User: I have a 68-residue minibinder designed against thiol peroxidase from Vaginella massiliensis. How does it sit on the target?

Target sequence: MEEMEQPIDVQITFKGEEVRTKGIFTRVGAFAHDFSLPDSNGKMISLSDFKGKKVVLNIFPKINTPVCAASVRKFNEEATKLTDTVVINISKDSQEEIANFCAAEGIDNVYTLSAANDNDFELNYGVGITTEPLEGLFARVVIVLNRRHEIFHQEVVPKIEQEPDYEKALAVLKEIE

Starting design: QRFLFPRNLSEEFLLFLAREAFREEPNLTFEDFMEYIRGISGAEQRALARKAYEIARRENEAARRAAQ

Modelled complex:
Amino acid sequence: MEEMEQPIDVQITFKGEEVRTKGIFTRVGAFAHDFSLPDSNGKMISLSDFKGKKVVLNIFPKINTPVCAASVRKFNEEATKLTDTVVINISKDSQEEIANFCAAEGIDNVYTLSAANDNDFELNYGVGITTEPLEGLFARVVIVLNRRHEIFHQEVVPKIEQEPDYEKALAVLKEIE
Amino acid sequence: QRFLFPRNLSEEFLLFLAREAFREEPNLTFEDFMEYIRGISGAEQRALARKAYEIARRENEAARRAAQ
């Protein structure tokens, strides 16, 4: 079995307490699993709809919390500067919660999708939290895909209450064409 | 270190890794690169890795000369 070492043994915490997840985190160098999830209007958006474009997946616990909201605003702003790139926010928030947040915050340069009624995404991406108090929500994960949707960068944020490393994700995007 | 990468890596991804490896270790040898990406095997994967390594090495040399 040929493999390359990566930091996948990241211990996840929330306010100092251990967080456990279910499924298997994706691997850098693998192709991303397809998914089909509704946007705020119920339109099903699939990852495969964006073949030929680079993708940022911004995965987080709950959109209406300070760090999640900051990440969504940051990537919404950055999306206006990126070429042939789409940003997709994914959380367990309902379609209504997403619609209200995006309308209130002027989030209109990115896709924001609800996994509230989907189990396949969280298992395929390994992001579903199994421990209290965040059980049923997602870990904070940022993934960068090339145009063939191979994974070139994955950050599993070890302290869920902290923002992801935006500079690293953006640097990877600039390097891949 | 445990193996996280798939068995077969694309040429584009190998080149990306080689460039990253040279940024961390400008004097990287091919055997150092193979250790960096340990876990891949087979003659085809090794040939692709060598191709990526040589491209990145030449880029690294050119960049170092330009910085002189």
């Amino acid at each position: 079995m040929e493999e390359m070492e990566q930091p996948i043994d990241v211990q996840i915490t929330f306010k100092g307490e251990e967080v456990r997840t279910k499924g298997i985190f994706t691997r850098v160098g693998a192709f991303a699993h397809d998914f089909s999830l509704p946007d705020s209007n119920g339109k099903m958006i699939s990852l495969s709809d964006f073949k030929g474009k680079k993708v940022v997946l911004n995965i987080f616990p709950k959109i209406n919390t300070p760090v999640c909201a900051a990440s969504v605003r940051k990537f919404n702003e950055e999306a206006t500067k990126l070429t042939d790139t789409v940003v997709i926010n994914i959380s367990k928030d309902s379609q209504e919660e997403i619609a209200n947040f995006c309308a209130a915050e002027g989030i209109d340069n990115v896709y924001t999708l609800s996994a509230a009624n989907d189990n396949d995404f969280e298992l395929n991406y390994g992001v579903g939290i199994t421990t209290e108090p965040l059980e049923g929500l997602f870990a904070r994960v940022v993934i960068v895909l090339n145009r063939r949707h191979e994974i070139f960068h994955q950050e599993v944020v070890p302290k869920i209450e902290q923002e992801p490393d935006y500079e690293k994700a953006l640097a990877v995007l600039k390097e891949i064409e | 270190q445990r193996f996280l990468f798939p068995r077969n890596l694309s040429e584009e991804f190998l080149l990306f890794l080689a460039r990253e490896a040279f940024r961390e270790e400008p004097n990287l040898t091919f055997e150092d690169f193979m250790e960096y990406i340990r876990g891949i095997s087979g003659a085809e994967q090794r040939a692709l890795a060598r191709k990526a390594y040589e491209i990145a090495r030449r880029e690294n040399e050119a960049a170092r000369r330009a910085a002189q």

Advisor: All structures and binding outcomes here are computed, not measured. The binder's opening loop, including Leu4, Phe5, Pro6 and Leu9, runs along the target's loop from Arg27 to Ala30. On the binder's first helix, Phe13 lies against the target's Val28, Gly29 and Phe152, and Phe16 against Phe152, Val172, Glu175 and Ile176. Around them, binder residues Ser10, Glu12, Glu20 and Arg23 make polar contacts.

User: What does the binder mutation Y36F do?

Advisor: It is predicted to leave binding about the same. Position 36, in the second helix, has no steady target contact in this design, with or without the hydroxyl. The binder's Pro6 gains contact with the target's Arg27, to no evident benefit. The starting design remains the parent sequence, the best so far, on which each new design is built and against which it is compared.

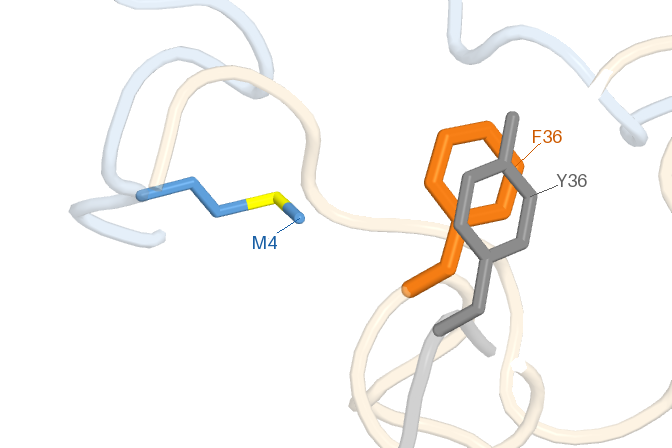
Y36F near the target's Met4, with the old side chain gray, the new one orange and target residues blue. Throughout, dashed lines are the polar contacts of just the one model drawn; the description keeps to bonds found in a majority of the models.

User: And I37V?

Advisor: Predicted binding hardly changes. Neither isoleucine nor the smaller valine holds a contact with the target from this loop position, so the parent sequence keeps Ile37.

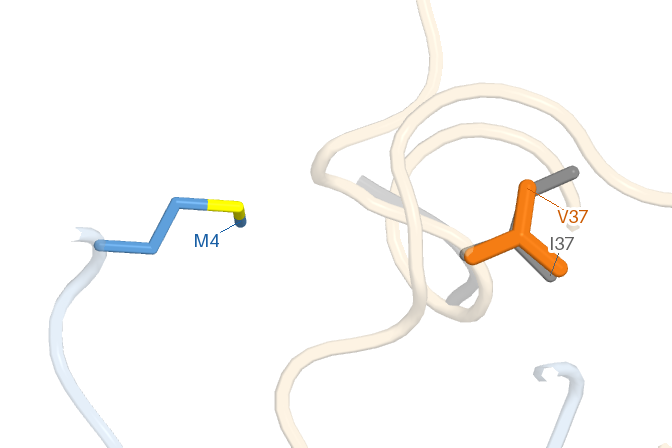
I37V, shown with the target's Met4.

User: What about F13T?

Advisor: F13T is predicted to impair binding severely, and the design cannot be placed reliably on the target. The Phe13 ring covers the target's Val28, Gly29 and Phe152. Threonine is short and partly polar, so it probably leaves that nonpolar patch unfilled. Phe13 stays.

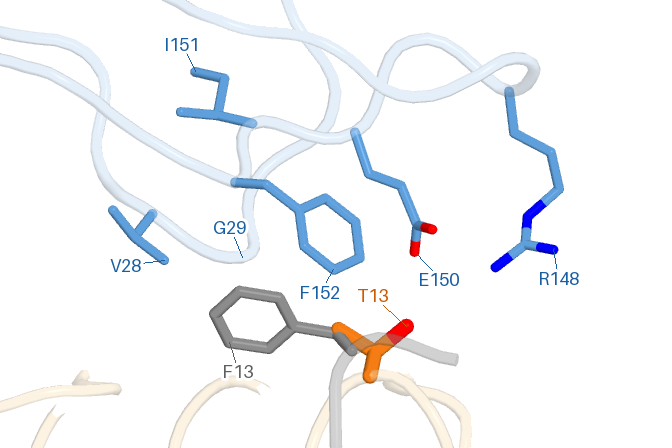
F13T among target residues including Val28, Gly29 and Phe152.

User: How do R7N and S10Y fare together?

Advisor: The pair is predicted to impair binding greatly, leaving no dependable binding arrangement. In the parent sequence, Arg7 has no lasting target contact, while Ser10 hydrogen-bonds to the target's Glu150. A bulky tyrosine may not fit there, but the effects of the two mutations cannot be separated. Neither is kept.

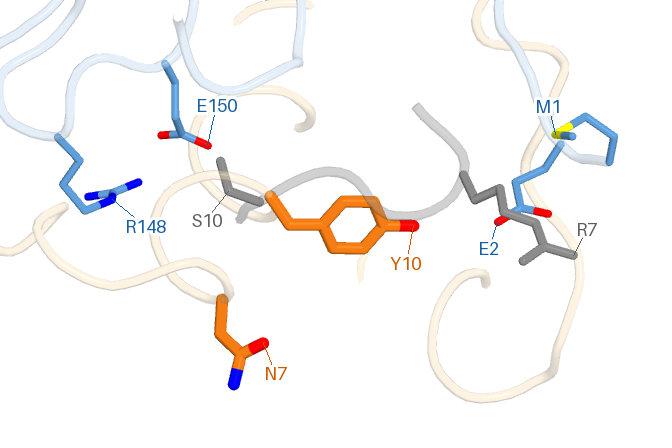
R7N and S10Y laid onto the earlier design's pose, with the target's Met1, Glu2, Arg148 and Glu150.

User: What happens with S41V?

Advisor: Binding is predicted to be essentially unchanged. Loop position 41 makes no steady target contact as either residue, yet the binder shifts. Its Ser10 gains a hydrogen bond to the target's Arg148, and its Ala21 and Leu28 meet the target's Met1. Meanwhile, its Leu4 and Phe5 lose their backbone hydrogen bonds to the target's Arg27, and its Pro6 leaves the target's Ala30. These changes may offset each other, and Ser41 is retained.

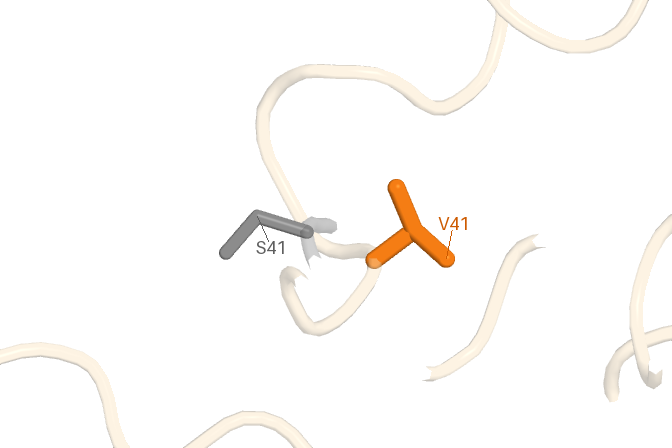
S41V with the old binder laid onto the new pose and no target residue close enough to draw.

User: And F16P?

Advisor: This mutation is predicted to impair binding drastically, with no trustworthy placement of the binder. Phe16 rests against the target's Phe152, Val172, Glu175 and Ile176. Proline probably cannot fill that space and, lacking a backbone NH, may also distort the first helix. It is discarded.

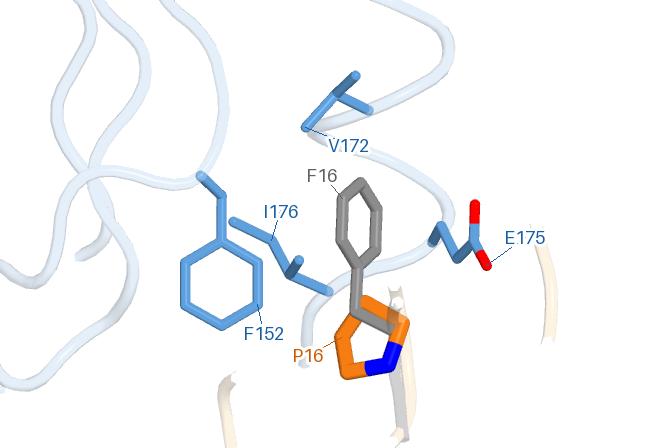
F16P laid onto the earlier design's pose, with the target's Phe152, Val172, Glu175 and Ile176.

User: What about F3L with E12S?

Advisor: Together they are predicted to impair binding heavily, and how the design would sit is uncertain. The binder's Phe3 only grazes the target's Glu5 and Arg27. Its Glu12 does more, hydrogen-bonding to the target's Asn146, forming a salt bridge with Arg148 and lying against Phe152, though close to the like-charged Glu150. Serine's short reach is a plausible cause, but this design does not isolate it. Both mutations are dropped.

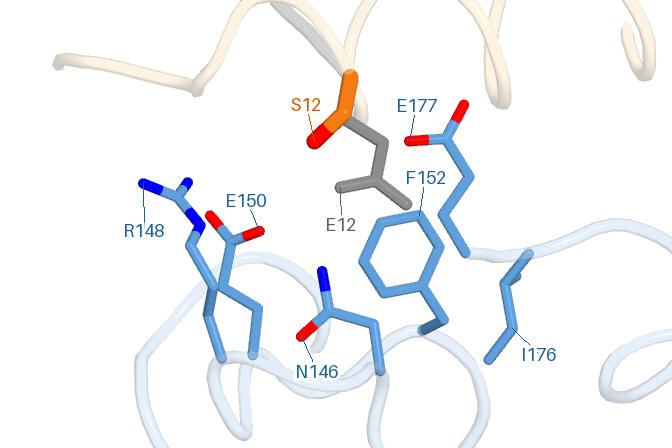
E12S, with target residues including Asn146, Arg148, Glu150 and Phe152.

User: How does F16M with G39Y do?

Advisor: That combination is predicted to impair binding sharply, and no reliable complex emerges. Methionine is nonpolar but lacks the flat ring that Phe16 presents to the target's Phe152 and its neighbors. The binder's Gly39 has no steady target contact, although replacing a glycine could strain its loop. Either mutation could be responsible, and the parent sequence stands.

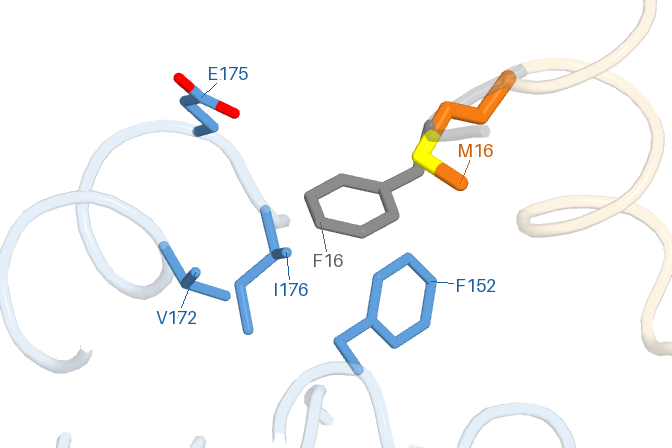
F16M beside the target's Phe152, Val172, Glu175 and Ile176.

User: And R7Q with L9F?

Advisor: This pair is predicted to improve binding. Where Arg7 had no steady contact, Gln7 lies against the target's Arg27 and Ala30, and Phe9 rests on the target's Gly29 as Leu9 did. The binder shifts, and its Arg2 gains hydrogen bonds to the target's Thr21 and the backbone of Gly23. Its Leu4 loses the backbone bond to Arg27, and its Pro6 leaves Gly29 and Ala30.

A neutral side chain may approach the target's positive Arg27 more easily, and a ring may cover Gly29 better, but neither mutation can be credited alone. Both enter the parent sequence.

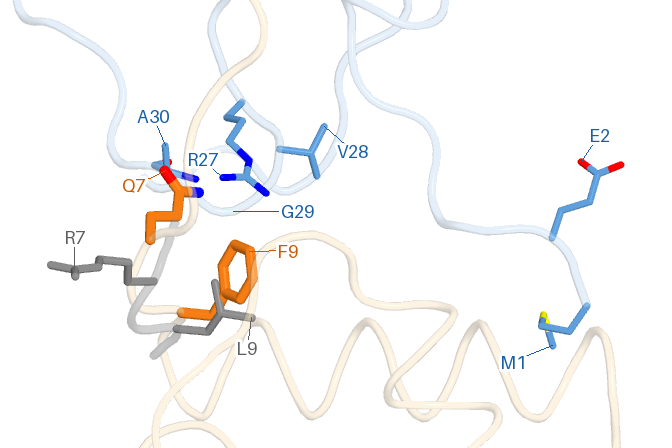
R7Q and L9F, with target residues including Arg27, Val28, Gly29 and Ala30.

User: What does D32E do?

Advisor: It is predicted to improve binding and is carried forward. Asp32, in the second helix, has no steady target contact, while the longer Glu32 just brushes the target's Met1. The binder's Arg2 also loses its hydrogen bonds to the target's Thr21 and Gly23, so the contacts do not explain the gain. Glutamate generally suits helices better than aspartate, which might contribute.

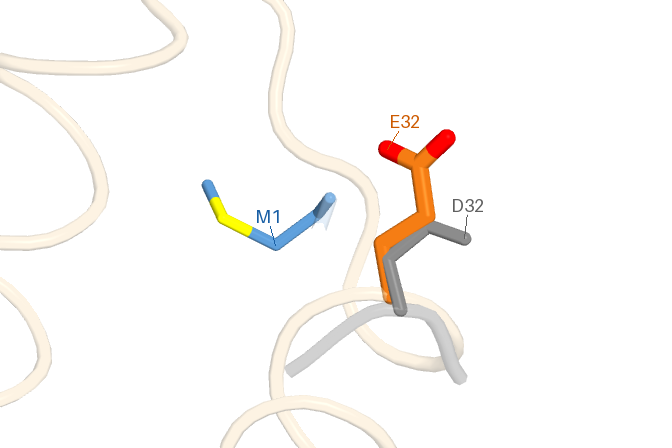
D32E, shown with the target's Met1.

User: What about E25N?

Advisor: E25N is predicted to improve binding, and it joins the parent sequence. In the loop between the binder's first two helices, Glu25 lies against the target's Met1, whereas Asn25 only skims it. Less contact does not explain the result, though removing a negative charge near the target's acidic N-terminus could help.

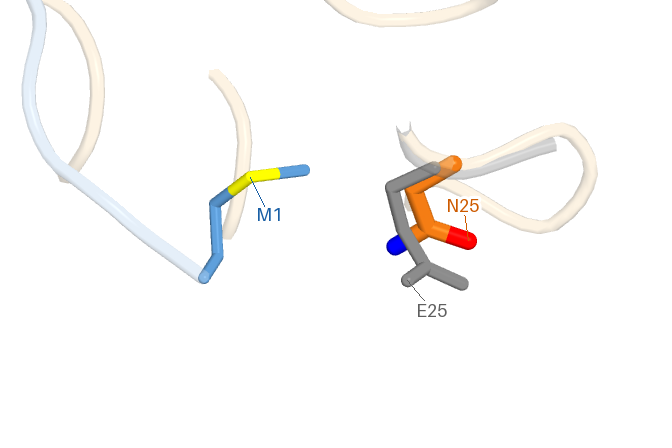
E25N next to the target's Met1.

User: And E35Q?

Advisor: No real change in binding is predicted. Glu35, in the second helix, has only marginal contact with the target's Glu3, and Gln35 is similarly marginal with Glu2 and Glu3. The charge seems to matter little at this spot, and Glu35 stays.

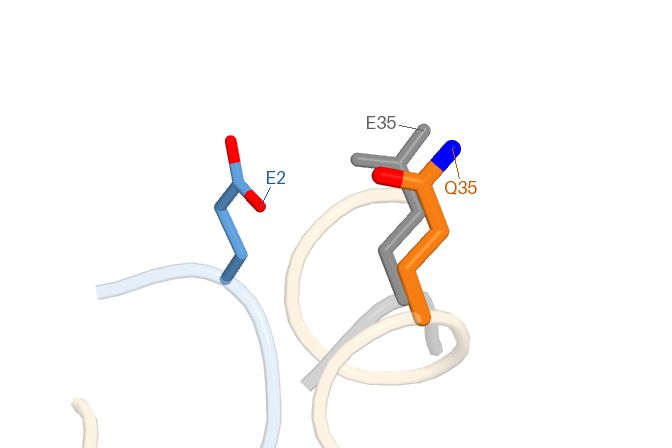
E35Q near the target's Glu2.

User: How does F16L fare?

Advisor: It is predicted to impair binding severely, leaving the binder without a credible placement, so Phe16 is kept. Leucine is nonpolar and favors helices, which suggests those properties are not enough. The patch formed by the target's Phe152, Val172, Glu175 and Ile176 appears to need the ring's size and shape, consistent with the proline and methionine designs.

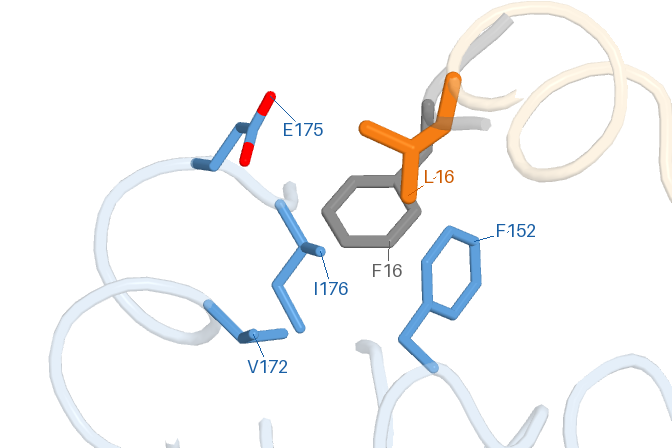
F16L facing the target's Phe152, Val172, Glu175 and Ile176.

User: What happens with L4Y?

Advisor: The mutation is predicted to impair binding greatly. In the parent sequence, Leu4 nestles against the target's Gln6, Ile8 and Arg27. Tyr4 keeps Gln6 and Ile8 and adds a hydrogen bond to Asp9, but loses Arg27. The compact leucine may simply fit better, although the contacts only partly account for so large a drop. Leu4 remains.

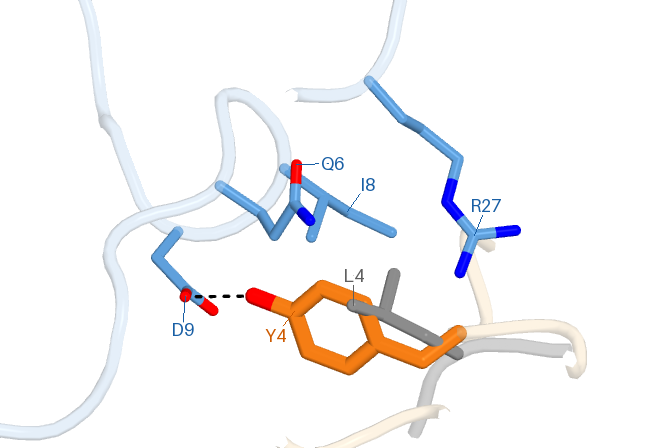
L4Y among the target's Gln6, Ile8, Asp9 and Arg27.

User: And S10D with L28V?

Advisor: These are predicted to impair binding substantially, and the design finds no convincing position on the target. Aspartate would put a negative charge where Ser10 hydrogen-bonds to the target's Glu150, likely causing repulsion. The binder's Leu28 has only slight contact with the target's Met1, but valine could disturb the binder's own fold. The cause is unresolved, and neither is adopted.

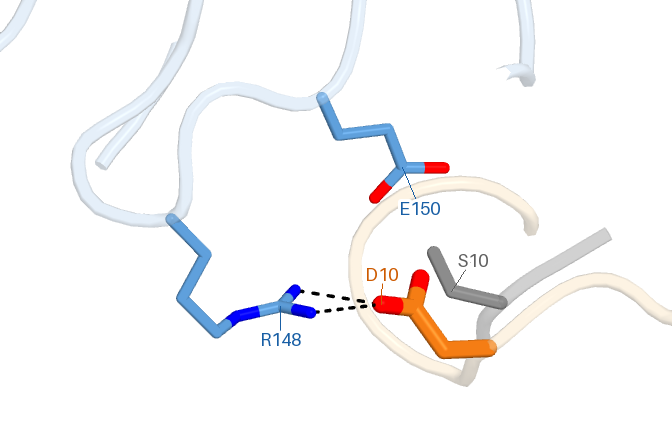
S10D beside the target's Arg148 and Glu150.

User: What about Q7M?

Advisor: Predicted binding stays roughly level. In the current parent sequence, Gln7 lies against the target's Arg27 and hydrogen-bonds to it and to the backbone of Val28. Met7 gives up those bonds but rests on Arg27, Gly29 and Ala30, while the binder's Glu24 comes near the target's like-charged Glu2. Nonpolar contact may compensate for the lost bonds. Gln7 is retained.

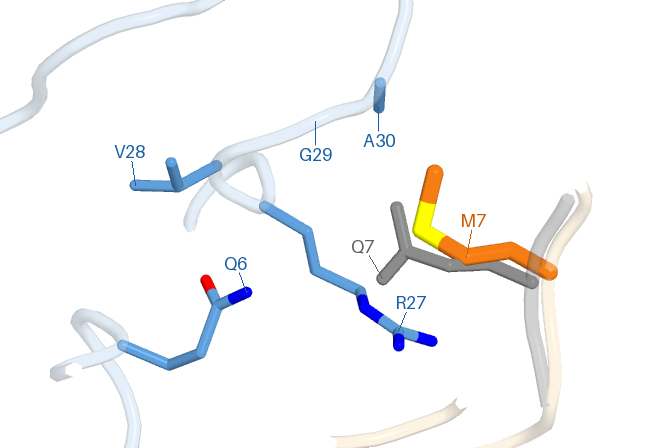
Q7M, with the target's Gln6, Arg27, Val28, Gly29 and Ala30.

User: How do S10N and E20L do together?

Advisor: They are predicted to impair binding markedly, with no reliable fit to the target. Asparagine can hydrogen-bond but may be too large to replace Ser10 beside the target's Glu150. Leucine cannot form the salt bridge that Glu20 makes with the target's Lys168. Either change could explain the loss, and both are set aside.

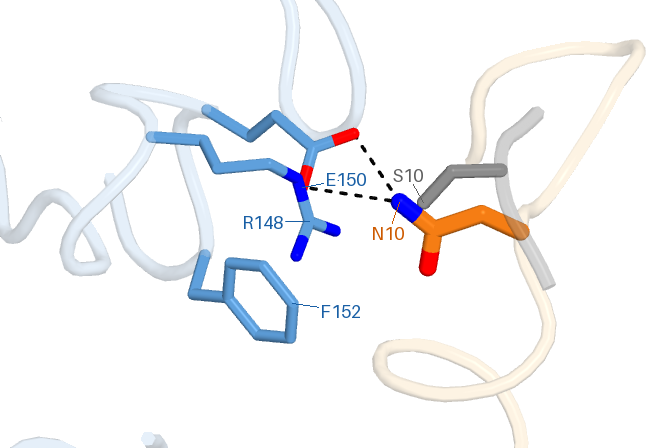
S10N near the target's Arg148, Glu150 and Phe152.

User: And E12S alone?

Advisor: It is predicted to impair binding, though less severely than it did alongside F3L in the earlier parent sequence. Ser12 makes only glancing contact with the target's Asn146, Glu150 and Phe152, losing the hydrogen bond to Asn146 and the salt bridge with Arg148. Those interactions apparently outweigh any repulsion between Glu12 and the target's Glu150, so Glu12 stays.

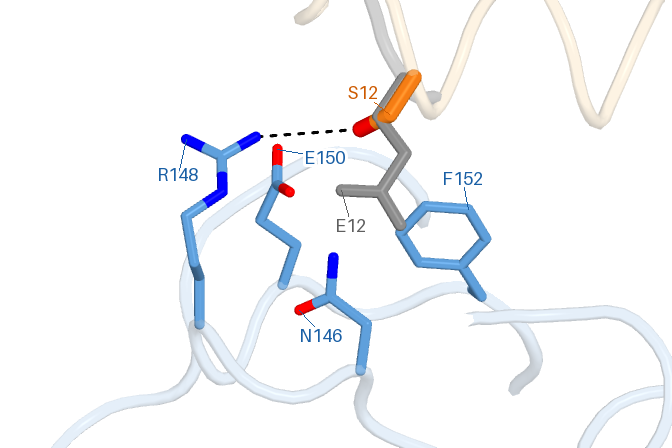
E12S with the target's Asn146, Arg148, Glu150 and Phe152.

User: Which design is best overall?

Advisor: The one carrying R7Q, L9F, D32E and E25N. It is predicted to bind far better than the starting design, and its interface is modelled with confidence.

Final design: QRFLFPQNFSEEFLLFLAREAFRENPNLTFEEFMEYIRGISGAEQRALARKAYEIARRENEAARRAAQ

Several unmutated binder residues now meet the target's N-terminal stretch. Leu17 touches Met4, Tyr36 lies along Met1 to Met4, and salt bridges join Arg2 to Glu3 and Arg38 to Glu3 and Asp9.

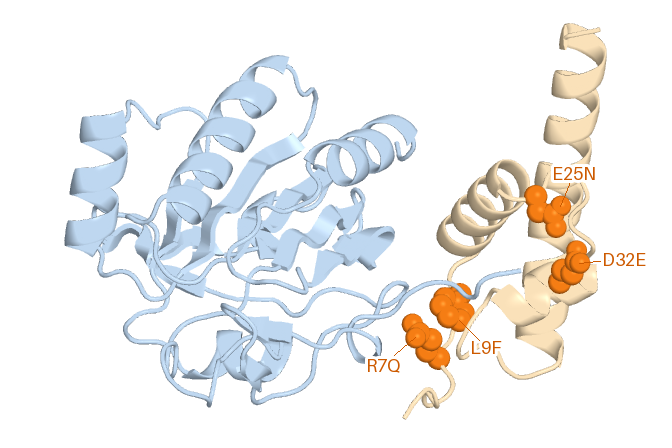
The whole final complex, with the target pale blue, the binder pale orange and side chains that differ from the start as orange spheres.

User: So what does this target want from a binder?

Advisor: The predictions favor aromatic rings at binder positions 13 and 16, covering the nonpolar surface around the target's Phe152. They also favor Glu12 reaching the target's Asn146 and Arg148. A small hydrogen-bond donor at 10 for the target's Glu150 and an acid at 20 for its Lys168 look worth keeping, though both positions change only in paired mutations.

Along the target's Arg27 loop, the predictions favor leucine at binder position 4 and glutamine or methionine at 7, together with phenylalanine at 9. Glu32 and Asn25 are favored at the binder's edge for less clear reasons.

They argue against shrinking the side chains at 12, 13 or 16, putting proline in the first helix, or placing tyrosine at 4, even though it offers a new hydrogen bond.